The target is an RNA-binding S4 domain-containing protein from Aphanocapsa feldmannii.

Target sequence: MADRIKLDSFLKAMNVVESGGIAKQLIGTGVVRVNGLVETRRGRKLVAGDQVEIRGTALEVPFLPLP

Starting nanobody, numbered sequentially: QVQLQQSGGGLVQAGGSLRLSCAASGRTFRISPMGWFRQAPGKEREFVGGIFWKIGYITYADSVRGRFTISRDDAKATVYLQMNSLKPEDTAVYYCATVARDIVTRRISSEYIWGQGTQVTVSS

A model of the two together, with the target as the first chain:
Amino acid sequence: MADRIKLDSFLKAMNVVESGGIAKQLIGTGVVRVNGLVETRRGRKLVAGDQVEIRGTALEVPFLPLP
Amino acid sequence: QVQLQQSGGGLVQAGGSLRLSCAASGRTFRISPMGWFRQAPGKEREFVGGIFWKIGYITYADSVRGRFTISRDDAKATVYLQMNSLKPEDTAVYYCATVARDIVTRRISSEYIWGQGTQVTVSS
Repeated sequence: MADRIKLDSFLKAMNVVESGGIAKQLIGTGVVRVNGLVETRRGRKLVAGDQVEIRGTALEVPFLPLP
Repeated sequence: QVQLQQSGGGLVQAGGSLRLSCAASGRTFRISPMGWFRQAPGKEREFVGGIFWKIGYITYADSVRGRFTISRDDAKATVYLQMNSLKPEDTAVYYCATVARDIVTRRISSEYIWGQGTQVTVSS
């Protein structure tokens, strides 16, 4: 099974936001992109190598086994 | 800037155990994810396991799951890799890594900061 992290948890884990509630709000407003596409679901599952963009910052999901 | 200092490692017989340490300097250690990798001679560097400190999430490569355990000591800014039931195929240079962080902007980069590496040799 591939290990995955939810988008809201990832933003918290990378210290982009302080809490999951703040992450939910930001994701819901459409300012977050995953692999180039706007993502509004806080529960979007991420795998190693996924690209997350927020506020002009691009983050690659690190330290997971490849899917 | 963050630096990673590794310790532990060495020679051990098959079936034995070792604990590797990766100590981080700087303020990012408690909030930055960390990973363990290994590279055997003539092979590509491979993922061993990772820890996302802030959410308490730990994961492992299938080849080590059940034998290796990642833990942390927040007071010492240190992540450990406990390696049990070692096999000769676990012989490699082990590296810890974290993601680079731009101190001025506090942005997190996809570039990694690597520890210096430590040799683990498992004899049959």

Every structure and effect described here is computed by a predictive model, not measured.

## Step 1: Position 97

In the binder's CDR3, alanine 97 rests against target Phe63. What follows from mutating alanine 97 to phenylalanine?

Predicted binding is greatly reduced, and the model finds no reliable complex. Binder Phe37, Phe47, Val99 and Tyr112 already gather around Phe63, probably leaving no room for another ring.

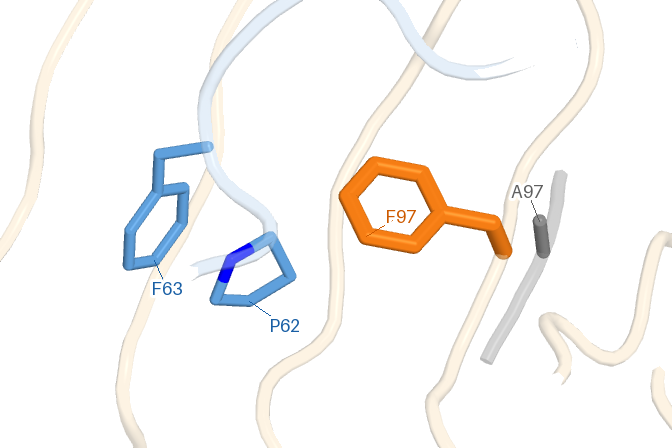
Alanine 97 to phenylalanine beside target Pro62 and Phe63, with the old side chain gray, the new one orange and target residues blue. Each close-up shows one of several predicted models, with close polar atoms joined by dashes; a bond that most other predictions lack is treated as absent in the text.

## Step 2: Positions 55 and 97

Binder Ile55, in CDR2, lies against target Lys12 and Ala13, while Ala97 meets Phe63. How does isoleucine 55 to glutamate fare with alanine 97 to tyrosine?

The modelled interaction gets much weaker, with no trustworthy pose. Tyrosine probably repeats the crowding at 97. Glutamate could pair with lysine but sacrifices nonpolar surface, and its own effect is unknown.

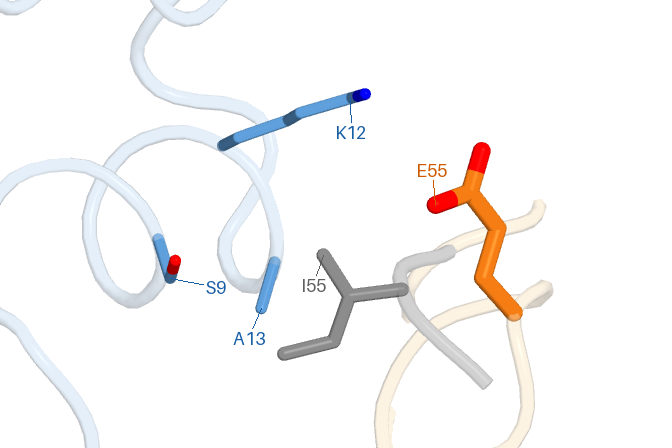
Isoleucine 55 to glutamate, overlaid on the earlier pose near target Ser9, Lys12 and Ala13.

## Step 3: Positions 31, 54 and 107

Binder Ile31 (CDR1) touches target Asn15, Lys54 (CDR2) touches Lys12 and hydrogen-bonds to Asn15, and Arg107 (CDR3) hydrogen-bonds to Thr57. What about isoleucine 31 to tyrosine, lysine 54 to isoleucine and arginine 107 to asparagine?

The trio is expected to hurt badly, and no dependable complex emerges. Isoleucine cannot make lysine's side-chain hydrogen bond, and asparagine lacks arginine's reach, but no single mutation can be blamed.

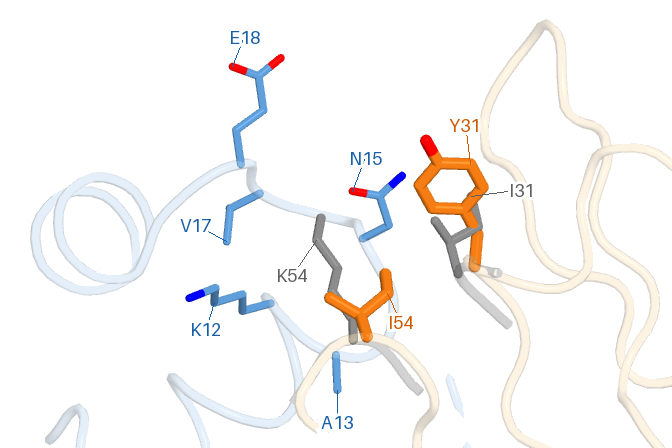
Lysine 54 to isoleucine and isoleucine 31 to tyrosine, near target Lys12, Asn15 and Glu18.

## Step 4: Positions 52 and 104

Binder Phe52, in CDR2, sits among target Ile5, Ala13, Pro62, Phe63 and Leu64; Val104, in CDR3, has no lasting contact. What comes of phenylalanine 52 to tyrosine with valine 104 to threonine?

Predicted binding is improved, and this becomes the running best. Tyr52 trades Phe63 for target Phe10 and hydrogen-bonds to the Pro62 backbone, while Thr104 stays clear. A ring that both packs and supplies a hydroxyl is the likelier cause, though neither mutation is tested alone.

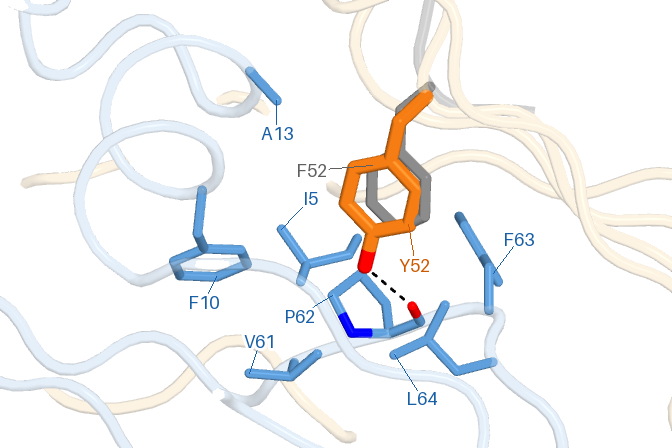
Phenylalanine 52 to tyrosine among target Ile5, Phe10, Ala13 and Pro62.

## Step 5: Positions 103, 105 and 106

In the binder's CDR3, Ile103 and Thr105 have no stable contacts, and Arg106 grazes target Gly56. Do isoleucine 103 to tyrosine, threonine 105 to serine and arginine 106 to proline matter?

Predicted binding is essentially unchanged, so the running best stays. Tyr103 hydrogen-bonds to the target's Met14 backbone and the other two engage nothing. The lost contact between binder Lys54 and target Ala13 may offset that bond.

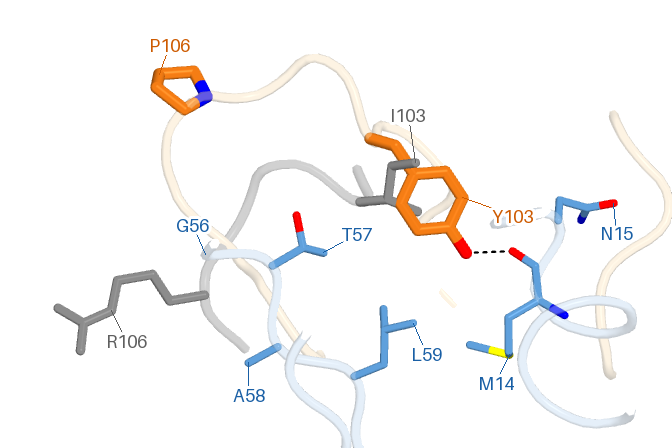
Isoleucine 103 to tyrosine and arginine 106 to proline, near target Met14 and Gly56.

## Step 6: Position 33

Binder Pro33, in CDR1, nestles against target Met14 and Phe63. What does proline 33 to tyrosine do?

The design is far less likely to bind, by the model, which cannot place it reliably. As at 97, the space beside Phe63 seems too tight for a ring.

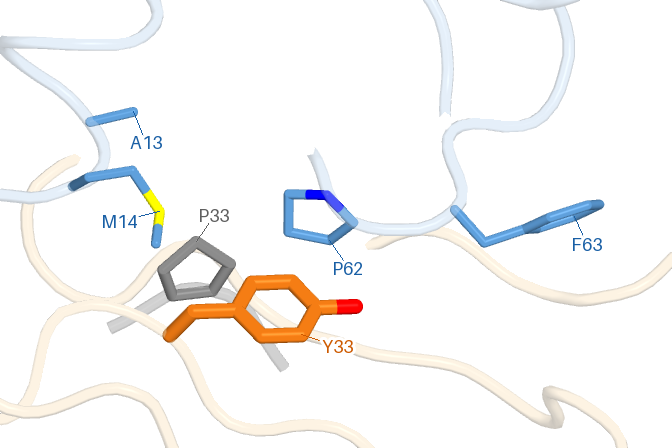
Proline 33 to tyrosine beside target Met14 and Phe63.

## Step 7: Position 109

Binder Ser109, in CDR3, has no regular partner on the target. Does serine 109 to glutamate make a difference?

The modelled interaction holds about level, and the mutation is not kept. Glutamate finds no partner either, so its charge presumably faces solvent.

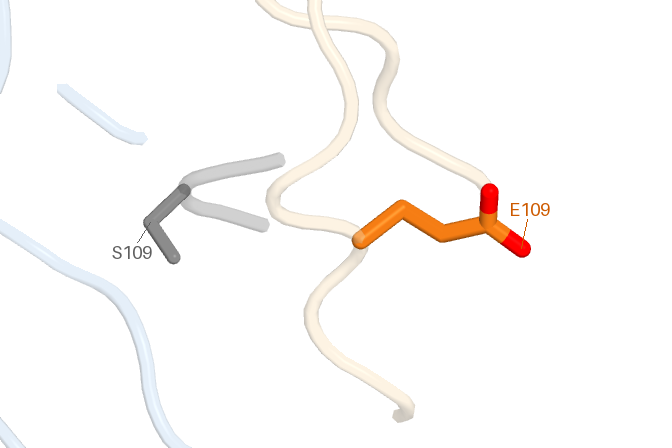
Serine 109 to glutamate, with the old binder overlaid on the new pose and no target residue close enough to draw.

## Step 8: Positions 33, 103 and 109

Binder Pro33 touches target Met14 and Phe63, whereas Ile103 and Ser109 have no firm contacts. How do proline 33 to alanine, isoleucine 103 to tyrosine and serine 109 to glutamate combine?

Predicted binding is reduced. Ala33 keeps only Phe63, Tyr103 reaches target Thr57 and Leu59, and Glu109 remains unpaired. Binder Tyr57 shifts from target Asp3 and Leu64 toward Arg4, a rearrangement that may be costly but cannot be traced to one mutation.

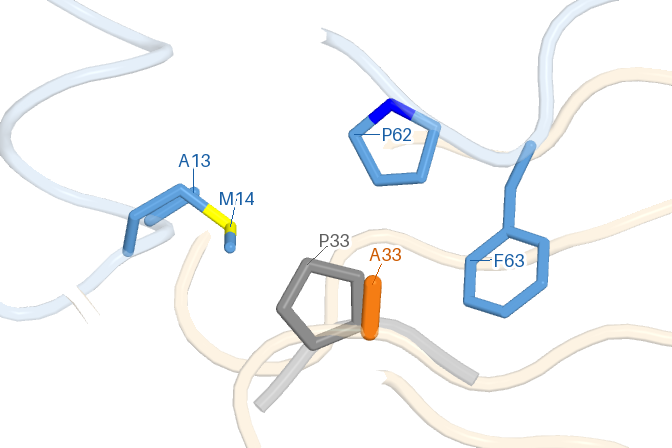
Proline 33 to alanine near target Met14 and Phe63.

## Step 9: Position 103

Binder Ile103 makes no persistent contact in the running best. What does isoleucine 103 to tyrosine do alone?

Predicted binding hardly moves, and isoleucine stays. The ring only brushes target Met14 and Asn15, apparently too lightly to count.

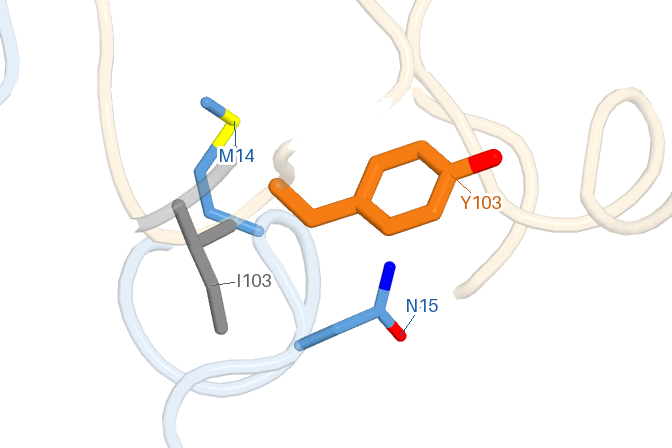
Isoleucine 103 to tyrosine near target Met14 and Asn15, with the old binder overlaid on the new pose.

## Step 10: Positions 33, 57 and 106

Binder Tyr57, in CDR2, hydrogen-bonds to target Asp3 and touches Ile5 and Leu64. Pro33 meets Met14 and Phe63, and Arg106 skims Gly56. What results from proline 33 to alanine, tyrosine 57 to phenylalanine and arginine 106 to proline?

The modelled interaction gets stronger, and all three enter the running best. Phe57 lies against target Arg4 and Ile5, Ala33 retains Phe63, and Pro106 has no lasting contact. Binder Ser32 now touches target Met14, Arg30 hydrogen-bonds to Asn15, and Lys54 forms a salt bridge with Glu18. These gains may outweigh the hydrogen bonds lost at Asp3, but the credit belongs to the set.

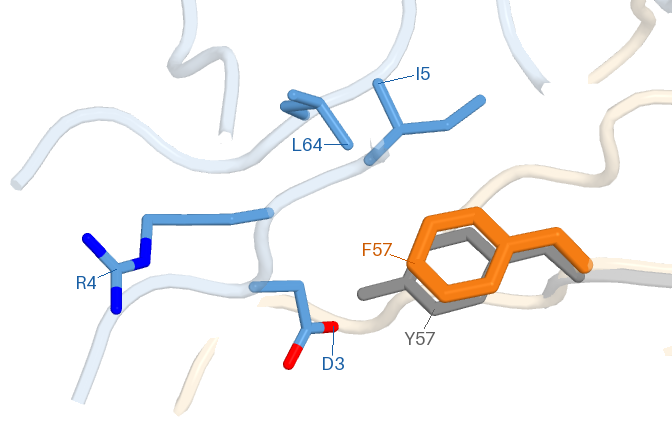
Tyrosine 57 to phenylalanine near target Asp3, Arg4, Ile5 and Leu64.

## Step 11: Positions 55 and 101

Binder Ile55 now covers target Ile5, Ser9, Lys12 and Ala13, and Arg101, in CDR3, hydrogen-bonds to the Asn15 backbone. What happens with isoleucine 55 to alanine and arginine 101 to valine?

Predicted binding falls sharply, leaving no credible pose. Alanine probably covers too little of the target's helix, and valine has no polar side chain to offer. Either loss could be responsible.

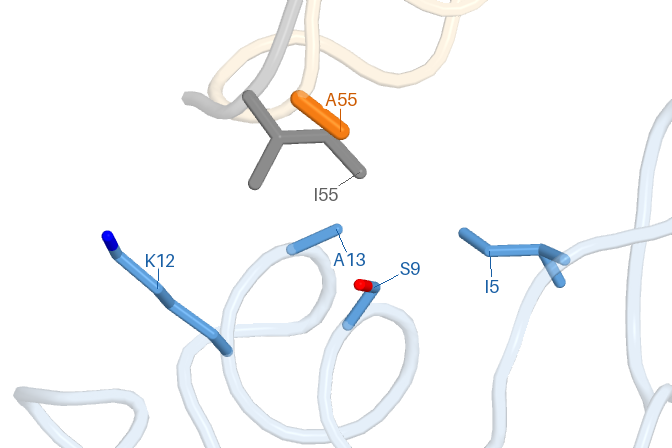
Isoleucine 55 to alanine beside target Ile5, Ser9, Lys12 and Ala13.

## Step 12: Position 59

Binder Thr59, in CDR2, touches target Asp3 and Leu64 and hydrogen-bonds to the Phe63 backbone. What is the effect of threonine 59 to serine?

This design is more likely to bind, by the model, and becomes the running best. Ser59 gives up Phe63 and Leu64 but hydrogen-bonds to Asp3, while binder Phe57 gains Leu64. Dropping a methyl group plausibly frees the hydroxyl to turn and makes room for the neighbouring ring.

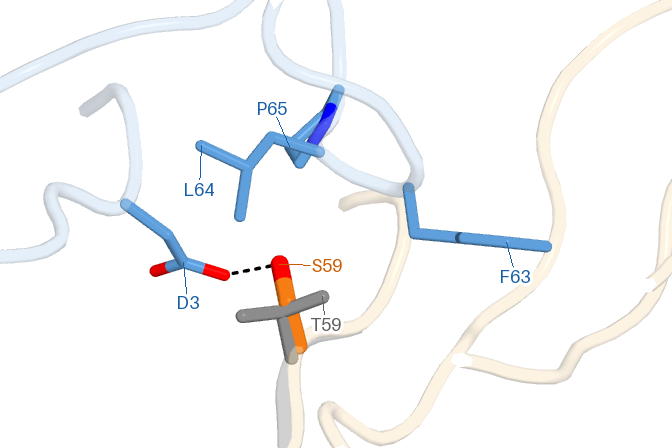
Threonine 59 to serine near target Asp3, Phe63 and Leu64.

## Step 13: Positions 33 and 109

Binder Ala33 touches target Phe63, and Ser109 now grazes Met14 and Leu59. How does alanine 33 to tyrosine fare with serine 109 to methionine?

The pair is expected to hurt severely, and no convincing complex forms. Tyr33 did the same alone in step 6, so crowding is again the likely cause; methionine cannot be judged separately.

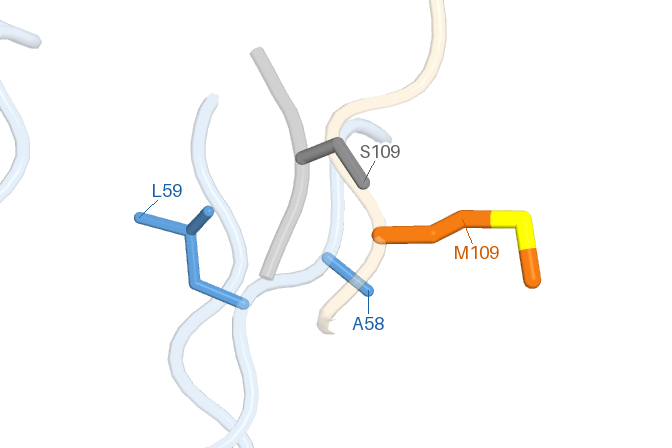
Serine 109 to methionine near target Ala58 and Leu59.

## Step 14: Positions 105 and 109

Binder Thr105 has no stable contact, and Ser109 lightly touches target Met14 and Leu59. What about threonine 105 to serine with serine 109 to glutamate?

The modelled interaction gets weaker. Both positions contact much what they did before, but binder Ser110 loses its hydrogen bond to the target's Glu60 backbone. Glutamate was neutral in step 7, so any disturbance of the loop may depend on the surrounding mutations.

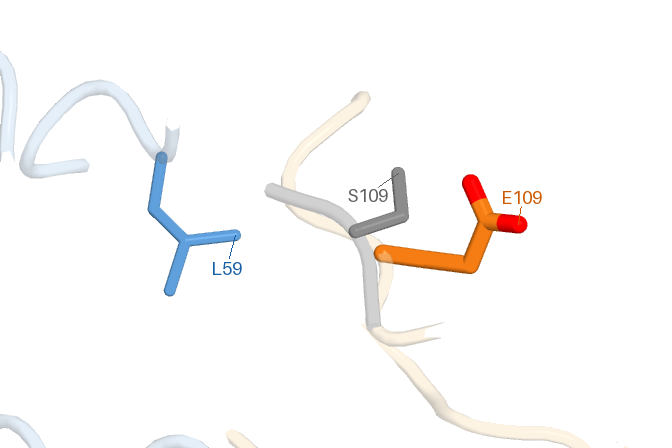
Serine 109 to glutamate near target Leu59.

## Step 15: Positions 32, 103 and 105

Binder Ser32, in CDR1, touches target Met14 and hydrogen-bonds to Asn15; Ile103 and Thr105 lack firm contacts. What follows from serine 32 to proline, isoleucine 103 to tyrosine and threonine 105 to serine?

Predicted binding is reduced. Pro32 keeps Met14 but has no donor for Asn15, and the other two stay unengaged. Binder Arg101 and Ser59 also lose their bonds to target Asn15 and Asp3, so a thinner polar network is a plausible cause.

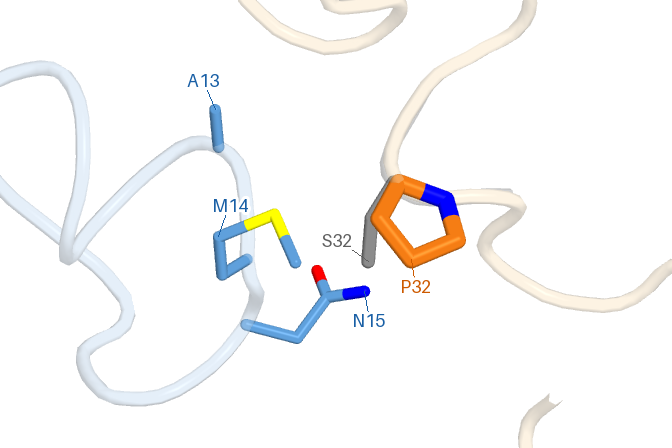
Serine 32 to proline beside target Ala13, Met14 and Asn15.

## Step 16: Position 103

Binder Ile103 still has no lasting contact. What does isoleucine 103 to tyrosine do alone in the present running best?

This time the modelled interaction gets much weaker. Tyr103 presses on target Asn15, while binder Ser32 loses its bond there, Ile108 loses target Val16, and Ser110 loses Leu59. The ring may disrupt contacts established since step 9, when the same mutation was neutral.

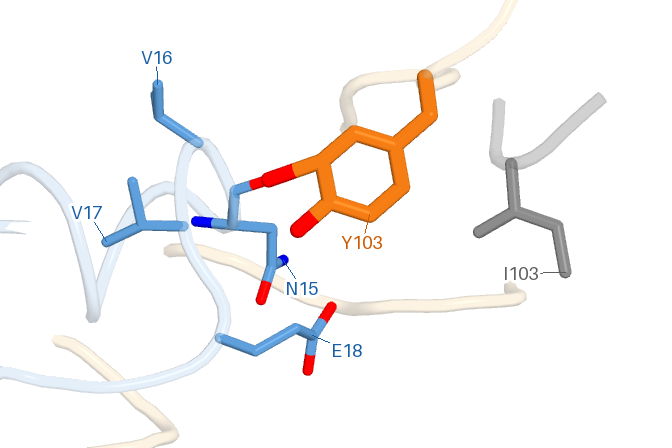
Isoleucine 103 to tyrosine near target Asn15 and Val16, with the old binder overlaid on the new pose.

## Step 17: Positions 32 and 34

In CDR1, binder Ser32 engages target Met14 and Asn15, and Met34 just reaches Phe63. What comes of serine 32 to proline with methionine 34 to tyrosine?

The design is less likely to bind, by the model. Tyr34 only grazes Phe63, and the same hydrogen bonds vanish as in step 15. That points to the shared proline, without isolating it.

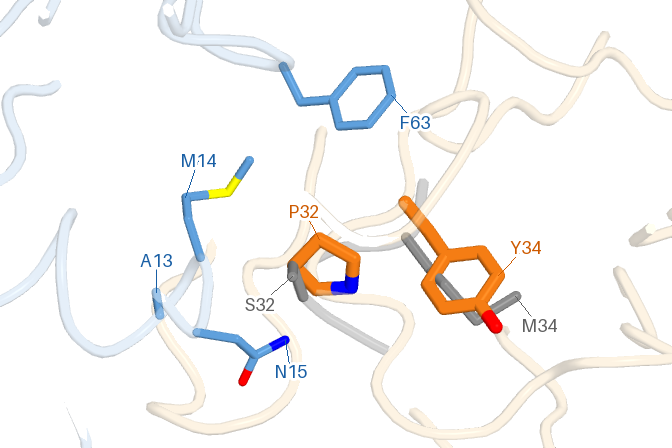
Serine 32 to proline and methionine 34 to tyrosine, near target Met14, Asn15 and Phe63.

## Step 18: Positions 34 and 103

Binder Met34 skims target Phe63, and Ile103 has no regular partner. How do methionine 34 to tyrosine and isoleucine 103 to tyrosine combine?

Predicted binding is greatly reduced. Tyr34 remains marginal and Tyr103 settles on target Met14 and Leu59, while binder Ser32 and Ser59 lose their bonds to target Asn15 and Asp3. Given step 16, Tyr103 probably suffices to explain the drop.

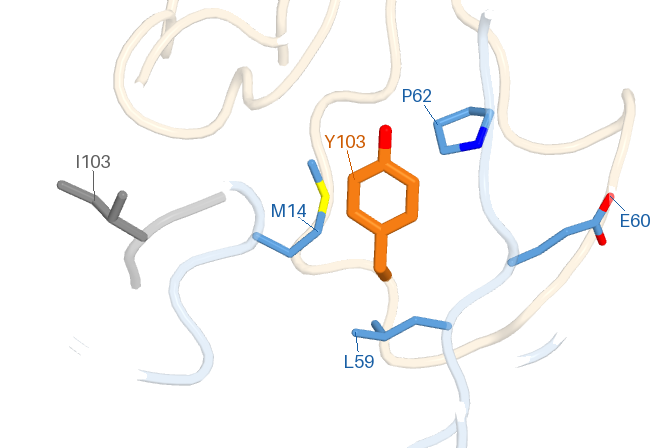
Isoleucine 103 to tyrosine near target Met14 and Leu59, with the old binder overlaid on the new pose.

## Step 19: Position 108

Binder Ile108, in CDR3, rests on target Val16 and Leu59. Does isoleucine 108 to leucine matter?

Predicted binding is about the same, so isoleucine stays. Leucine keeps Val16 and exchanges Leu59 for target Thr57, while binder Lys54 loses its bond to target Asn15. This patch seems to accept either nonpolar shape.

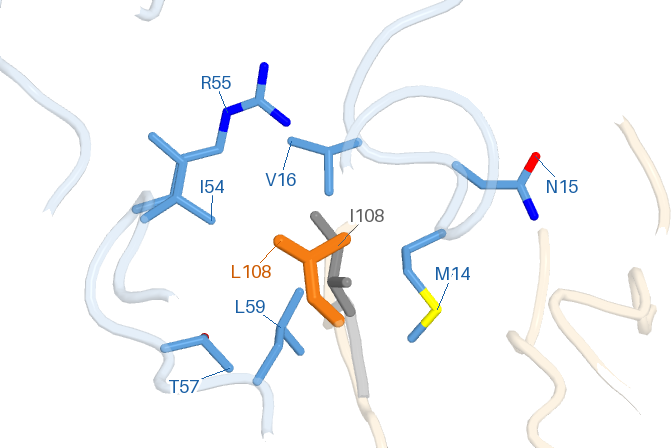
Isoleucine 108 to leucine near target Val16, Thr57 and Leu59.

## What the target wants

The best design comes from step 12 and is predicted to bind far better than the start. It carries Ala33, Tyr52, Phe57, Ser59, Thr104 and Pro106.

Final sequence: QVQLQQSGGGLVQAGGSLRLSCAASGRTFRISAMGWFRQAPGKEREFVGGIYWKIGFISYADSVRGRFTISRDDAKATVYLQMNSLKPEDTAVYYCATVARDITTPRISSEYIWGQGTQVTVSS

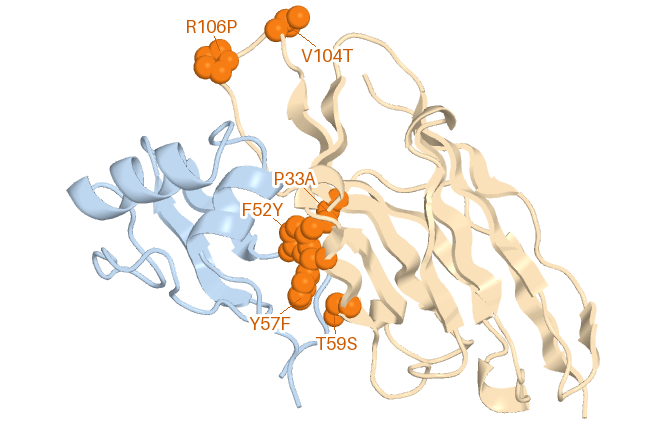
The final complex, with the target pale blue, the binder pale orange and the mutated side chains as orange spheres.

The predictions favor a nonpolar cradle for target Pro62 to Pro65, built from binder Phe37, Phe47, Val99 and Tyr112, with small residues at 33 and 97 leaving room for target Phe63. Around target Ile5 and the neighbouring helix, they favor binder Tyr52, whose hydroxyl can reach the target backbone, a substantial hydrophobe such as Ile55, and a ring at 57. Binder position 108 takes isoleucine or leucine against target Val16.

At the rim, the favored side chains are polar: binder Ser59 and Arg65 for target Asp3, and binder Arg30, Ser32, Lys54 and Arg101 around target Asn15 and Glu18. The predictions argue against aromatic rings at binder positions 33 and 97, tyrosine at 103 in the final design and, less certainly, proline at 32 or a shorter side chain at 55.